The target is a PqqD family protein from Bacteroidota, possibly a single domain of a longer chain. The site combines a helical surface, carrying both hydrophobic and charged side chains, with neighbouring loops and a short stretch of strand.

Target sequence: MKLRKDLMLRNLGDEYVIIDPEQDMIDMSKVYTLNETAAFLWRELQGEEFSVATVTEVLLTYYNVDRAIAEADALRLVQDFERQGLLTE

The binder is a 125-residue nanobody, numbered sequentially rather than by an antibody scheme.

Starting sequence: QVQLQESGGGLVQAGGSLRLSCAASGHTSSIGDMGWFRQAPGKEREFVGAISLIRGRPSYADSVKDRFTISRDNAKNTVYLEMNNLKPEDTAVYYCAAVYLLSLSISSPENVAYWGQGTQVTVSS

Predicted complex (target, then binder):
């Protein structure tokens, strides 16, 4: 899977916001924001083919977490991104 | 599992101050951010502010930015909300909230993984 390449991650004030620059009108219910760990992950994965395992290994590399926690968080994030339409095949 | 326990709520006069605490227990290394929501009678639950447990960067709703301060003590797995210059419109049940390490922003209540039971804050005029 890949992140949609047409999406942009921006720092707006204290928030990490995913912006679709092709949006014809502003729909505030479709504004997606990430916490700082998820924003770091977005930048690491941009342009890359990845899996849940890829996300797990990034967490284990950069954060002090157990593998079981990293696997659970990675799966949840990928499911959230899929549900929100942020991924491609 | 993570449990969140708020304390420090109560009755205070307008212009006064109050400090809320939220202690986290259980699998606390699985939490990326902690923060506060509030719900006044007849209103939806609204974001107040949050802090990253990783880098300690706070964020605030515009309505409270100049009056409220969020801080953390990671050794105690505790987050504080210091509320100053309180107004009657700050009267609400205040809820501690937490999100997973990798998450959408805590500022949306649908992203919250764990909620506290809530503590009442009442600001009299």
């Amino acid at each position: 899977m890949k992140l949609r390449k047409d999406l942009m991650l921006r720092n707006l004030g204290d928030e990490y916001v995913i912006i679709d620059p092709e949006q014809d009108m502003i729909d505030m219910s479709k504004v997606y924001t990430l916490n700082e760990t998820a924003a770091f992950l977005w930048r690491e994965l941009q342009g890359e083919e990845f899996s849940v395992a890829t996300v797990t290994e990034v967490l284990l590399t950069y954060y002090n977490v157990d593998r079981a926690i990293a696997e659970a968080d990675a799966l949840r994030l990928v499911q959230d991104f899929e549900r929100q339409g942020l991924l491609t095949e | 599992q993570v449990q969140l326990q708020e304390s420090g709520g109560g009755l205070v006069q307008a212009g006064g101050s109050l400090r809320l605490s939220c202690a986290a227990s259980g699998h606390t290394s699985s939490i990326g951010d902690m923060g506060w929501f509030r719900q006044a009678p007849g209103k939806e639950r609204e974001f107040v502010g949050a802090i990253s447990l990783i880098r300690g960067r706070p964020s605030y709703a515009d309505s409270v930015k100049d009056r409220f301060t969020i801080s953390r003590d990671n050794a105690k797995n505790t987050v504080y909300l210091e509320m100053n210059n309180l107004k009657p419109e700050d009267t609400a049940v205040y809820y501690c909230a937490a999100v997973y390490l990798l998450s959408l922003s805590i500022s949306s209540p649908e992203n919250v993984a764990y909620w506290g039971q809530g503590t009442q804050v009442t600001v009299s005029s």

All structures and changes in binding described here are computed predictions, not measurements.

At the start, the binder's CDR3 runs along target Thr33 and Asn35 and sets Leu102 among the helices. Its CDR2 faces target Asp14, Glu36 and Tyr63, while CDR1 reaches Asn35 and Ile69. Each candidate makes substitutions in the current lead, initially this design, and is compared with it.

## Candidate 1: Arg55→Leu

Arg55→Leu, in CDR2, reduces predicted binding. Arginine forms a salt bridge with target Glu36, whereas leucine only rests against it. Binder Arg57 picks up a salt bridge to Glu36 and a hydrogen bond to target Tyr16, but these apparently do not compensate for removing a positive charge beside an acidic residue.

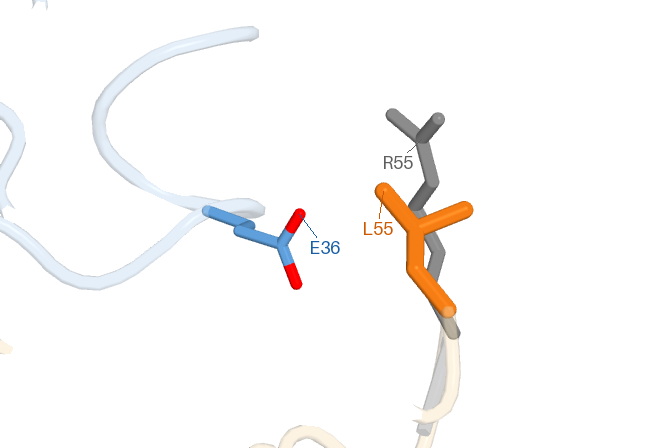
Arg55→Leu beside target Glu36, with the old side chain gray, the new one orange and target residues blue. The close-ups each come from a single predicted structure, whose polar contacts are dashed; only those that persist from model to model count as bonds in the text.

## Candidate 2: Ser103→Gln

With Ser103→Gln in CDR3, predicted binding is greatly reduced. Serine's backbone hydrogen-bonds to target Asn35, and the glutamine variant cannot be placed reliably on the target. A longer side chain may not fit where the two backbones come so close.

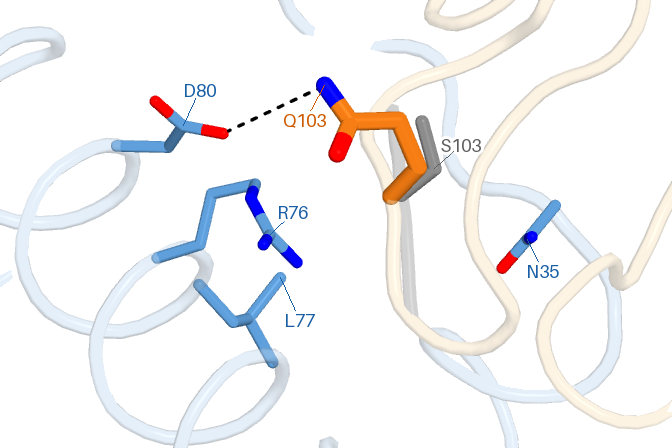
Ser103→Gln with target Asn35, Arg76, Leu77 and Asp80.

## Candidate 3: Ser103→Lys

Ser103→Lys also reduces predicted binding sharply. No dependable complex emerges, so the bonds to target Asn35 cannot be traced. A neutral and a positive side chain fare alike, which suggests that size matters more than charge here.

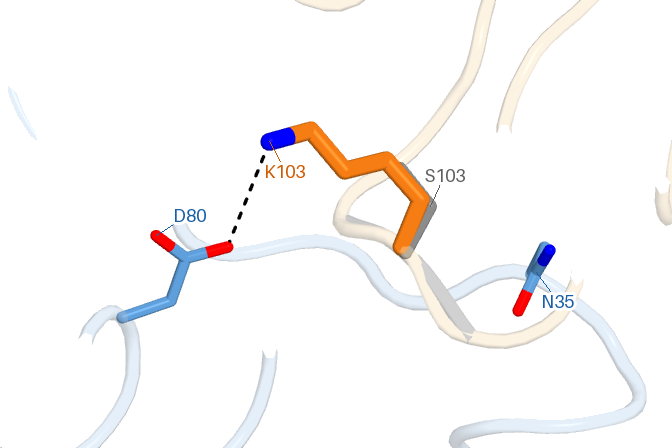
Ser103→Lys with target Asn35 and Asp80.

## Candidate 4: Ser105→Gly

Predicted binding is improved by Ser105→Gly, and this becomes the current lead. Glycine gives up serine's hydrogen bond to target Glu15 and its packing against target Thr33, but keeps the backbone pairing with Thr33 and adds further hydrogen bonding to it. Binder Ser107 takes over at Glu15, and Leu101 reaches target Val65. A flexible glycine may let this version of CDR3 settle more closely.

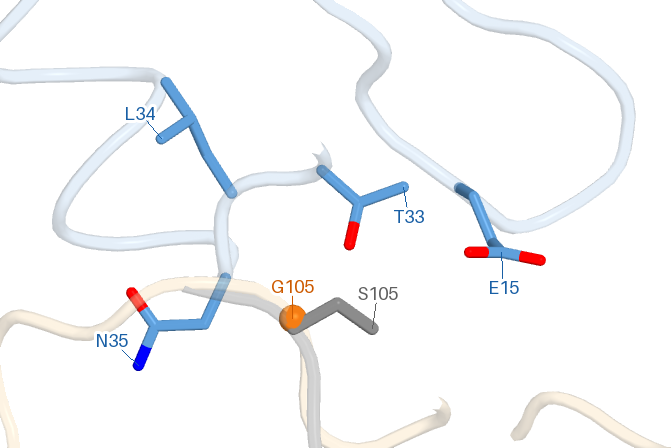
Ser105→Gly with target Glu15, Thr33, Leu34 and Asn35.

## Candidate 5: Ser52→His/Tyr100→Phe/Leu102→Gly/Ser103→Arg

Ser52→His/Tyr100→Phe/Leu102→Gly/Ser103→Arg greatly reduces predicted binding and leaves the binder's position uncertain. In the lead, Ser52 hydrogen-bonds to target Glu36, Tyr100 lies against Arg76, and Leu102 fills a pocket lined by Thr37, Ala38, Leu41, Leu59, Asp73 and Leu77. Emptying that pocket and enlarging residue 103 are both plausible causes, but their effects cannot be separated.

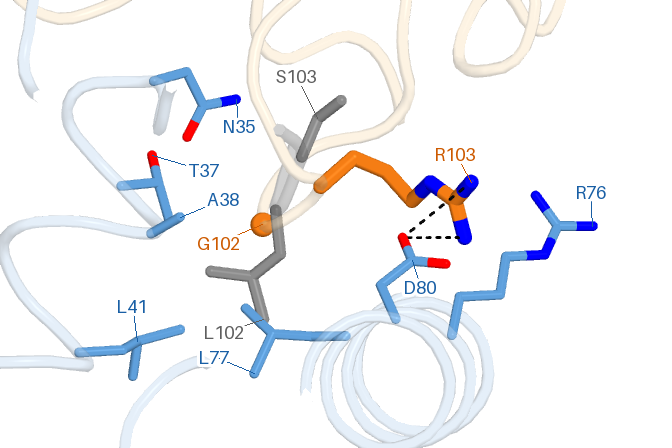
Leu102→Gly and Ser103→Arg with target Asn35, Thr37, Ala38, Leu41, Arg76, Leu77 and Asp80.

## Candidate 6: Ser52→Arg/Gly105→Gln

For Ser52→Arg/Gly105→Gln, predicted binding falls steeply, with no credible docking. Both substitutions put long side chains where small residues hydrogen-bond to the target, Ser52 to Glu36 and Gly105 to Thr33. Arginine would complement Glu36 in charge, but crowding at either position could outweigh that.

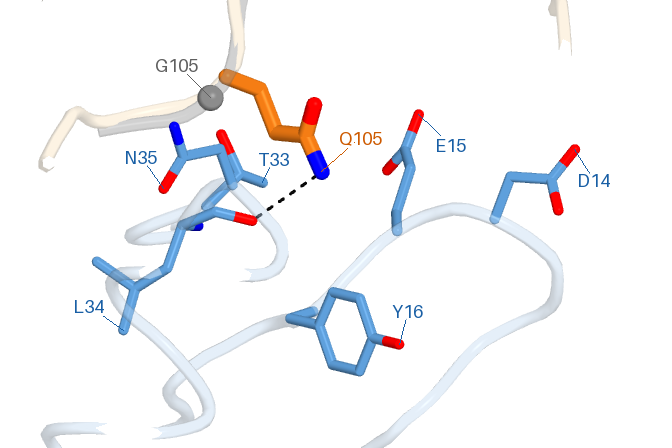
Gly105→Gln among target Asp14, Glu15, Tyr16, Thr33, Leu34 and Asn35.

## Candidate 7: Ser103→Ala/Gly105→Thr

Ser103→Ala/Gly105→Thr leaves predicted binding much reduced. The backbone pairings with target Asn35 and Thr33 survive. Threonine leans on Thr33 in place of glycine's additional hydrogen bonding, and binder Leu101 loses target Val65. These modest shifts do not explain so large a drop; either the missing serine hydroxyl or the branched threonine could matter.

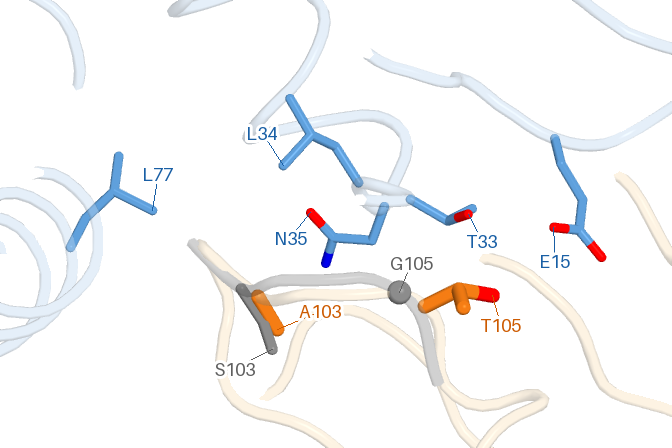
Ser103→Ala and Gly105→Thr with target Glu15, Thr33, Leu34, Asn35 and Leu77.

## Candidate 8: Leu102→Val

Leu102→Val leaves predicted binding essentially unchanged, and the lead stays as it is. Valine touches the same pocket residues, including target Leu41, Leu59 and Leu77, and keeps the backbone hydrogen bond to Asp73. The pocket seems to accept either aliphatic side chain.

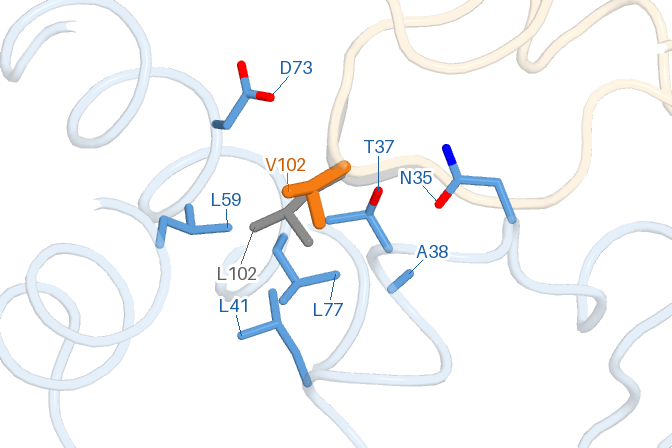
Leu102→Val among target Asn35, Thr37, Ala38, Leu41, Leu59, Asp73 and Leu77.

## Candidate 9: Asp33→Tyr/Ser52→Thr

Predicted binding is greatly reduced by Asp33→Tyr/Ser52→Thr, and the complex is no longer well defined. In the lead, binder Asp33 in CDR1 and Ser52 hydrogen-bond to the adjacent target residues Asn35 and Glu36. Both replacements can form hydrogen bonds, but an aromatic ring or an extra methyl group may spoil the geometry.

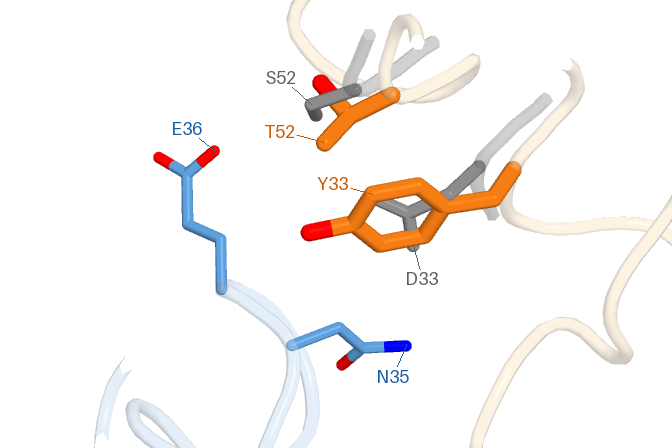
Asp33→Tyr and Ser52→Thr with target Asn35 and Glu36.

## Candidate 10: Leu101→Ile/Ser103→Trp

Leu101→Ile/Ser103→Trp brings a large reduction in predicted binding, with no trustworthy placement. The lead's Leu101 contacts target Thr37 and Val65, and its backbone bonds to Asn35, Thr37 and Asp73. Isoleucine is a conservative change, so tryptophan is the likelier cause, given the results for glutamine and lysine at 103.

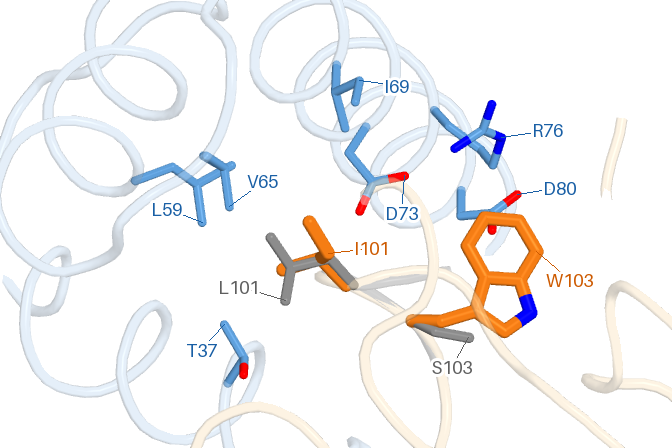
Leu101→Ile and Ser103→Trp with target Thr37, Leu59, Val65, Ile69, Asp73, Arg76 and Asp80.

## Candidate 11: Arg55→Leu/Tyr100→Arg/Ser103→His/Leu104→Gly

With Arg55→Leu/Tyr100→Arg/Ser103→His/Leu104→Gly, predicted binding is strongly reduced and the arrangement is unresolved. The set removes Arg55's salt bridge to target Glu36 and again enlarges residue 103, both unfavorable earlier. It therefore says little about replacing Tyr100, beside target Arg76, or Leu104, which only grazes Thr33, Leu34, Asn35 and Phe81.

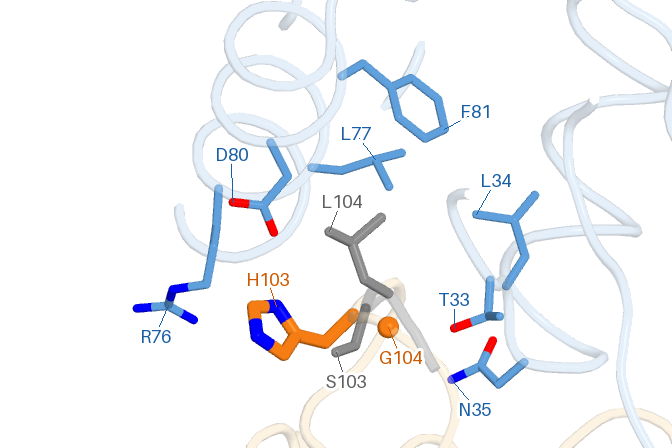
Ser103→His and Leu104→Gly with target Thr33, Leu34, Asn35, Arg76, Leu77, Asp80 and Phe81.

## Candidate 12: Ser52→Glu

Ser52→Glu reduces predicted binding. The hydrogen bond to target Glu36 disappears, and the new glutamate presses against that residue. Repulsion between the carboxylates is a likely cost, perhaps along with the added bulk.

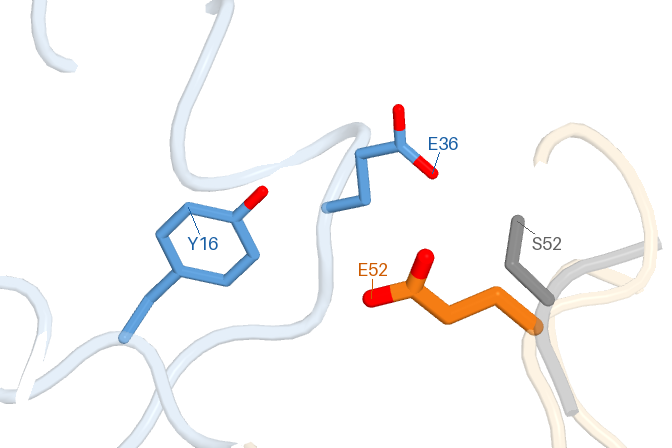
Ser52→Glu near target Tyr16 and Glu36.

## Candidate 13: Leu101→Ile/Leu102→Val

Leu101→Ile/Leu102→Val improves predicted binding, and the pair is carried forward. Valine keeps the pocket contacts, while isoleucine keeps the backbone bonds and target Val65 but no longer lies against Thr37. Binder His27 replaces Ser30 against target Ile69, and Arg55 loses its salt bridge to Glu36, so that bridge is not indispensable.

Because valine alone made no clear difference, the gain probably comes from isoleucine or from the pairing. The contacts do not show why.

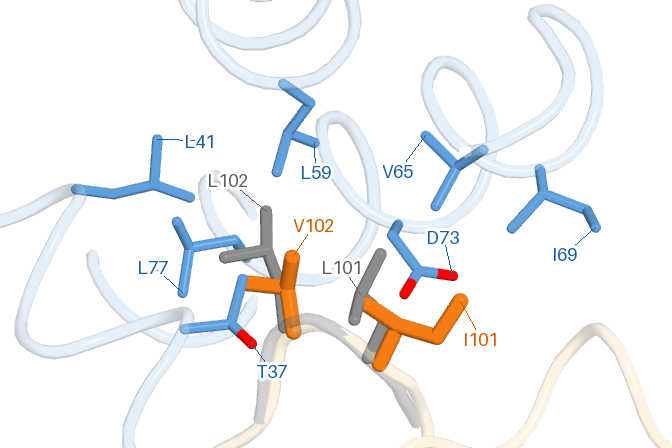
Leu101→Ile and Leu102→Val with target Thr37, Leu41, Leu59, Val65, Ile69, Asp73 and Leu77.

## Candidate 14: Tyr100→Arg/Leu104→Ala/Gly105→Ser/Ala113→Asp

Under Tyr100→Arg/Leu104→Ala/Gly105→Ser/Ala113→Asp, predicted binding is improved, giving a new current lead. Arg100 keeps tyrosine's contacts with target Asn35 and Arg76 and adds a salt bridge to Asp73. This puts it near the like charge of Arg76, but Asp113 forms a salt bridge to Arg76 where alanine had no steady contact. Ala104 touches target Tyr32, whereas leucine in the preceding lead met Asp80. Ser105 restores its original contacts with Glu15 and Thr33.

Elsewhere, binder Ser30 regains target Ile69, Arg57 bonds to the backbone of Asp14, and Val102's backbone bonds to Arg76, while binder Lys65 loses a salt bridge to Asp14. Complementing both Asp73 and Arg76 is a plausible reason for the gain, though no substitution is isolated.

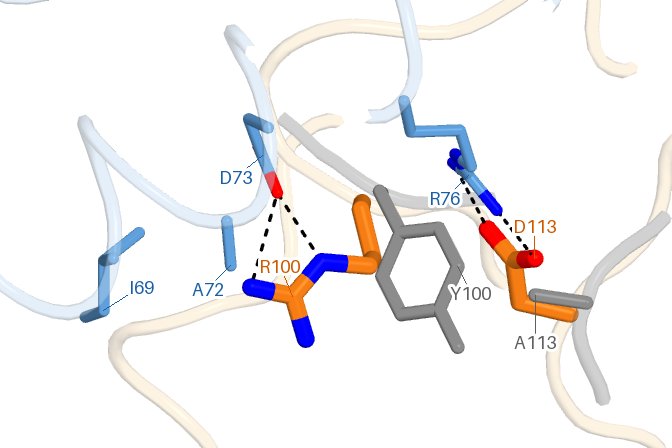
Tyr100→Arg and Ala113→Asp with target Ile69, Ala72, Asp73 and Arg76.

## Candidate 15: Arg100→Pro/Ser105→Leu

Arg100→Pro/Ser105→Leu greatly reduces predicted binding, and no convincing complex forms. Proline cannot make arginine's salt bridge to target Asp73, and it constrains a backbone that bonds to Asn35. Leucine lacks serine's hydroxyl for Glu15 and may crowd Thr33. Either could be responsible.

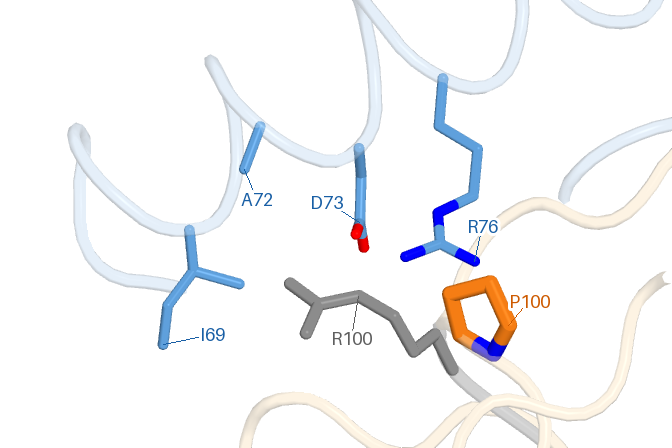
Arg100→Pro with target Ile69, Ala72, Asp73 and Arg76.

## Candidate 16: Ser29→Gln

Predicted binding is about the same with Ser29→Gln, which is not kept. Both side chains merely brush target Ile69, so this CDR1 position probably has spare room at the rim of the interface.

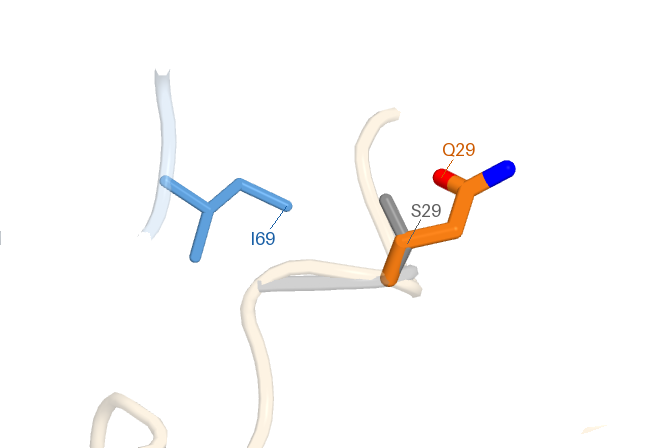
Ser29→Gln near target Ile69.

## Candidate 17: Ser52→His/Val102→Tyr/Ala104→Thr/Ser105→Leu

Ser52→His/Val102→Tyr/Ala104→Thr/Ser105→Leu lowers predicted binding drastically and leaves the docking in doubt. Every replacement is larger than the lead's residue. Tyrosine may overfill valine's pocket, and leucine again removes the hydroxyl that meets target Glu15. Ser52 now hardly reaches target Glu36 and Ala104 sits against Tyr32, but changes there could also contribute.

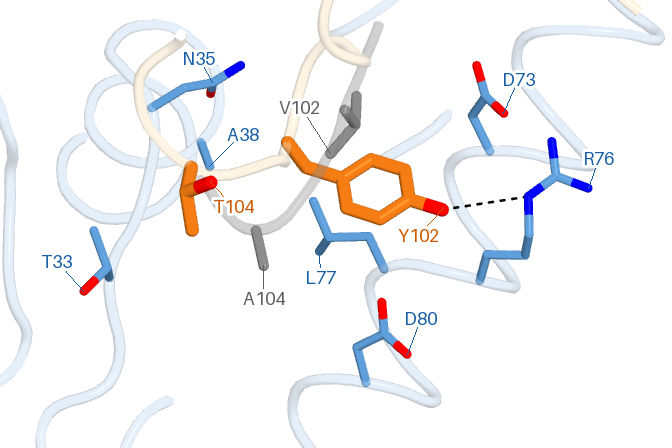
Val102→Tyr and Ala104→Thr with target Thr33, Asn35, Ala38, Asp73, Arg76, Leu77 and Asp80.

## Candidate 18: Val102→Thr/Asp113→Arg

With Val102→Thr/Asp113→Arg, predicted binding is heavily reduced. Threonine gains a hydrogen bond to target Asp73 but loses contact with Leu59 and the backbone bond to Arg76. Arg113 replaces the salt bridge to Arg76 with a like-charge encounter. Binder Arg100 no longer nestles against Asp73 and Arg76, and His27 leaves Ile69, although Ser52 regains its bond to Glu36. Both the polar group in a largely hydrophobic pocket and the charge reversal are plausible costs.

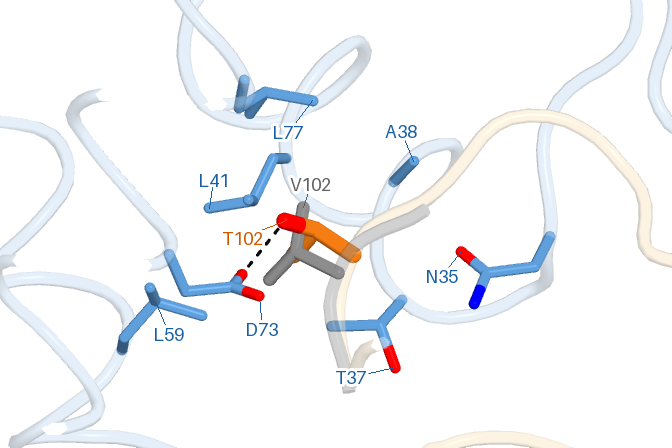
Val102→Thr among target Asn35, Thr37, Ala38, Leu41, Leu59, Asp73 and Leu77.

## The resulting design

Candidate 14 is the best overall, with a confidently modelled interface and predicted binding greatly improved over the start. It carries Tyr100→Arg/Leu101→Ile/Leu102→Val/Leu104→Ala/Ala113→Asp, with position 105 back at serine.

Final sequence: QVQLQESGGGLVQAGGSLRLSCAASGHTSSIGDMGWFRQAPGKEREFVGAISLIRGRPSYADSVKDRFTISRDNAKNTVYLEMNNLKPEDTAVYYCAAVRIVSASISSPENVDYWGQGTQVTVSS

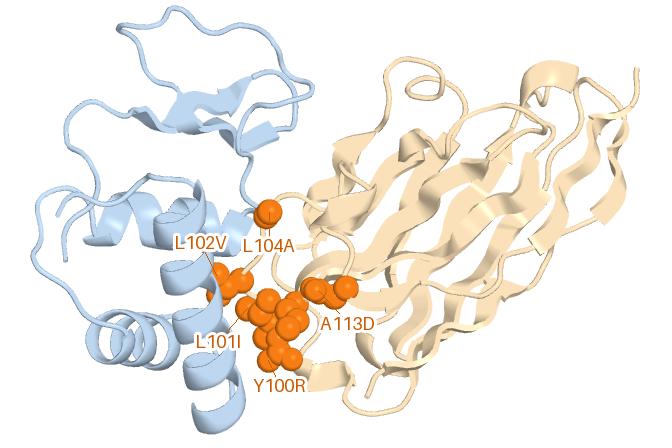
The final complex, with the target pale blue, the binder pale orange and side chains that differ from the start as orange spheres.

## What the target wants

The predictions favor an interface carried by binder residues 100 to 105, whose backbone bonds to target Thr33, Asn35, Thr37 and Asp73. They favor leucine or valine at 102, in the pocket by target Leu41, Leu59 and Leu77, with isoleucine at 101 against Val65 when paired with valine. Position 103 does best as serine, and 105 as glycine or serine.

Around this core, they favor matching the target's charges: Arg100 for Asp73 and Asp113 for Arg76, a pair introduced together with Ala104 and Ser105, and the CDR2 arginines near the acidic Asp14 and Glu36. Binder Asp33 and Ser52 are best retained, while position 29 tolerates glutamine.

The clearest things to avoid are a long side chain at 103, an acid at 52 and leucine in place of Arg55. On evidence from combined substitutions only, the predictions also disfavor larger residues at 105, glycine, tyrosine or threonine at 102, proline at 100 and a positive charge at 113.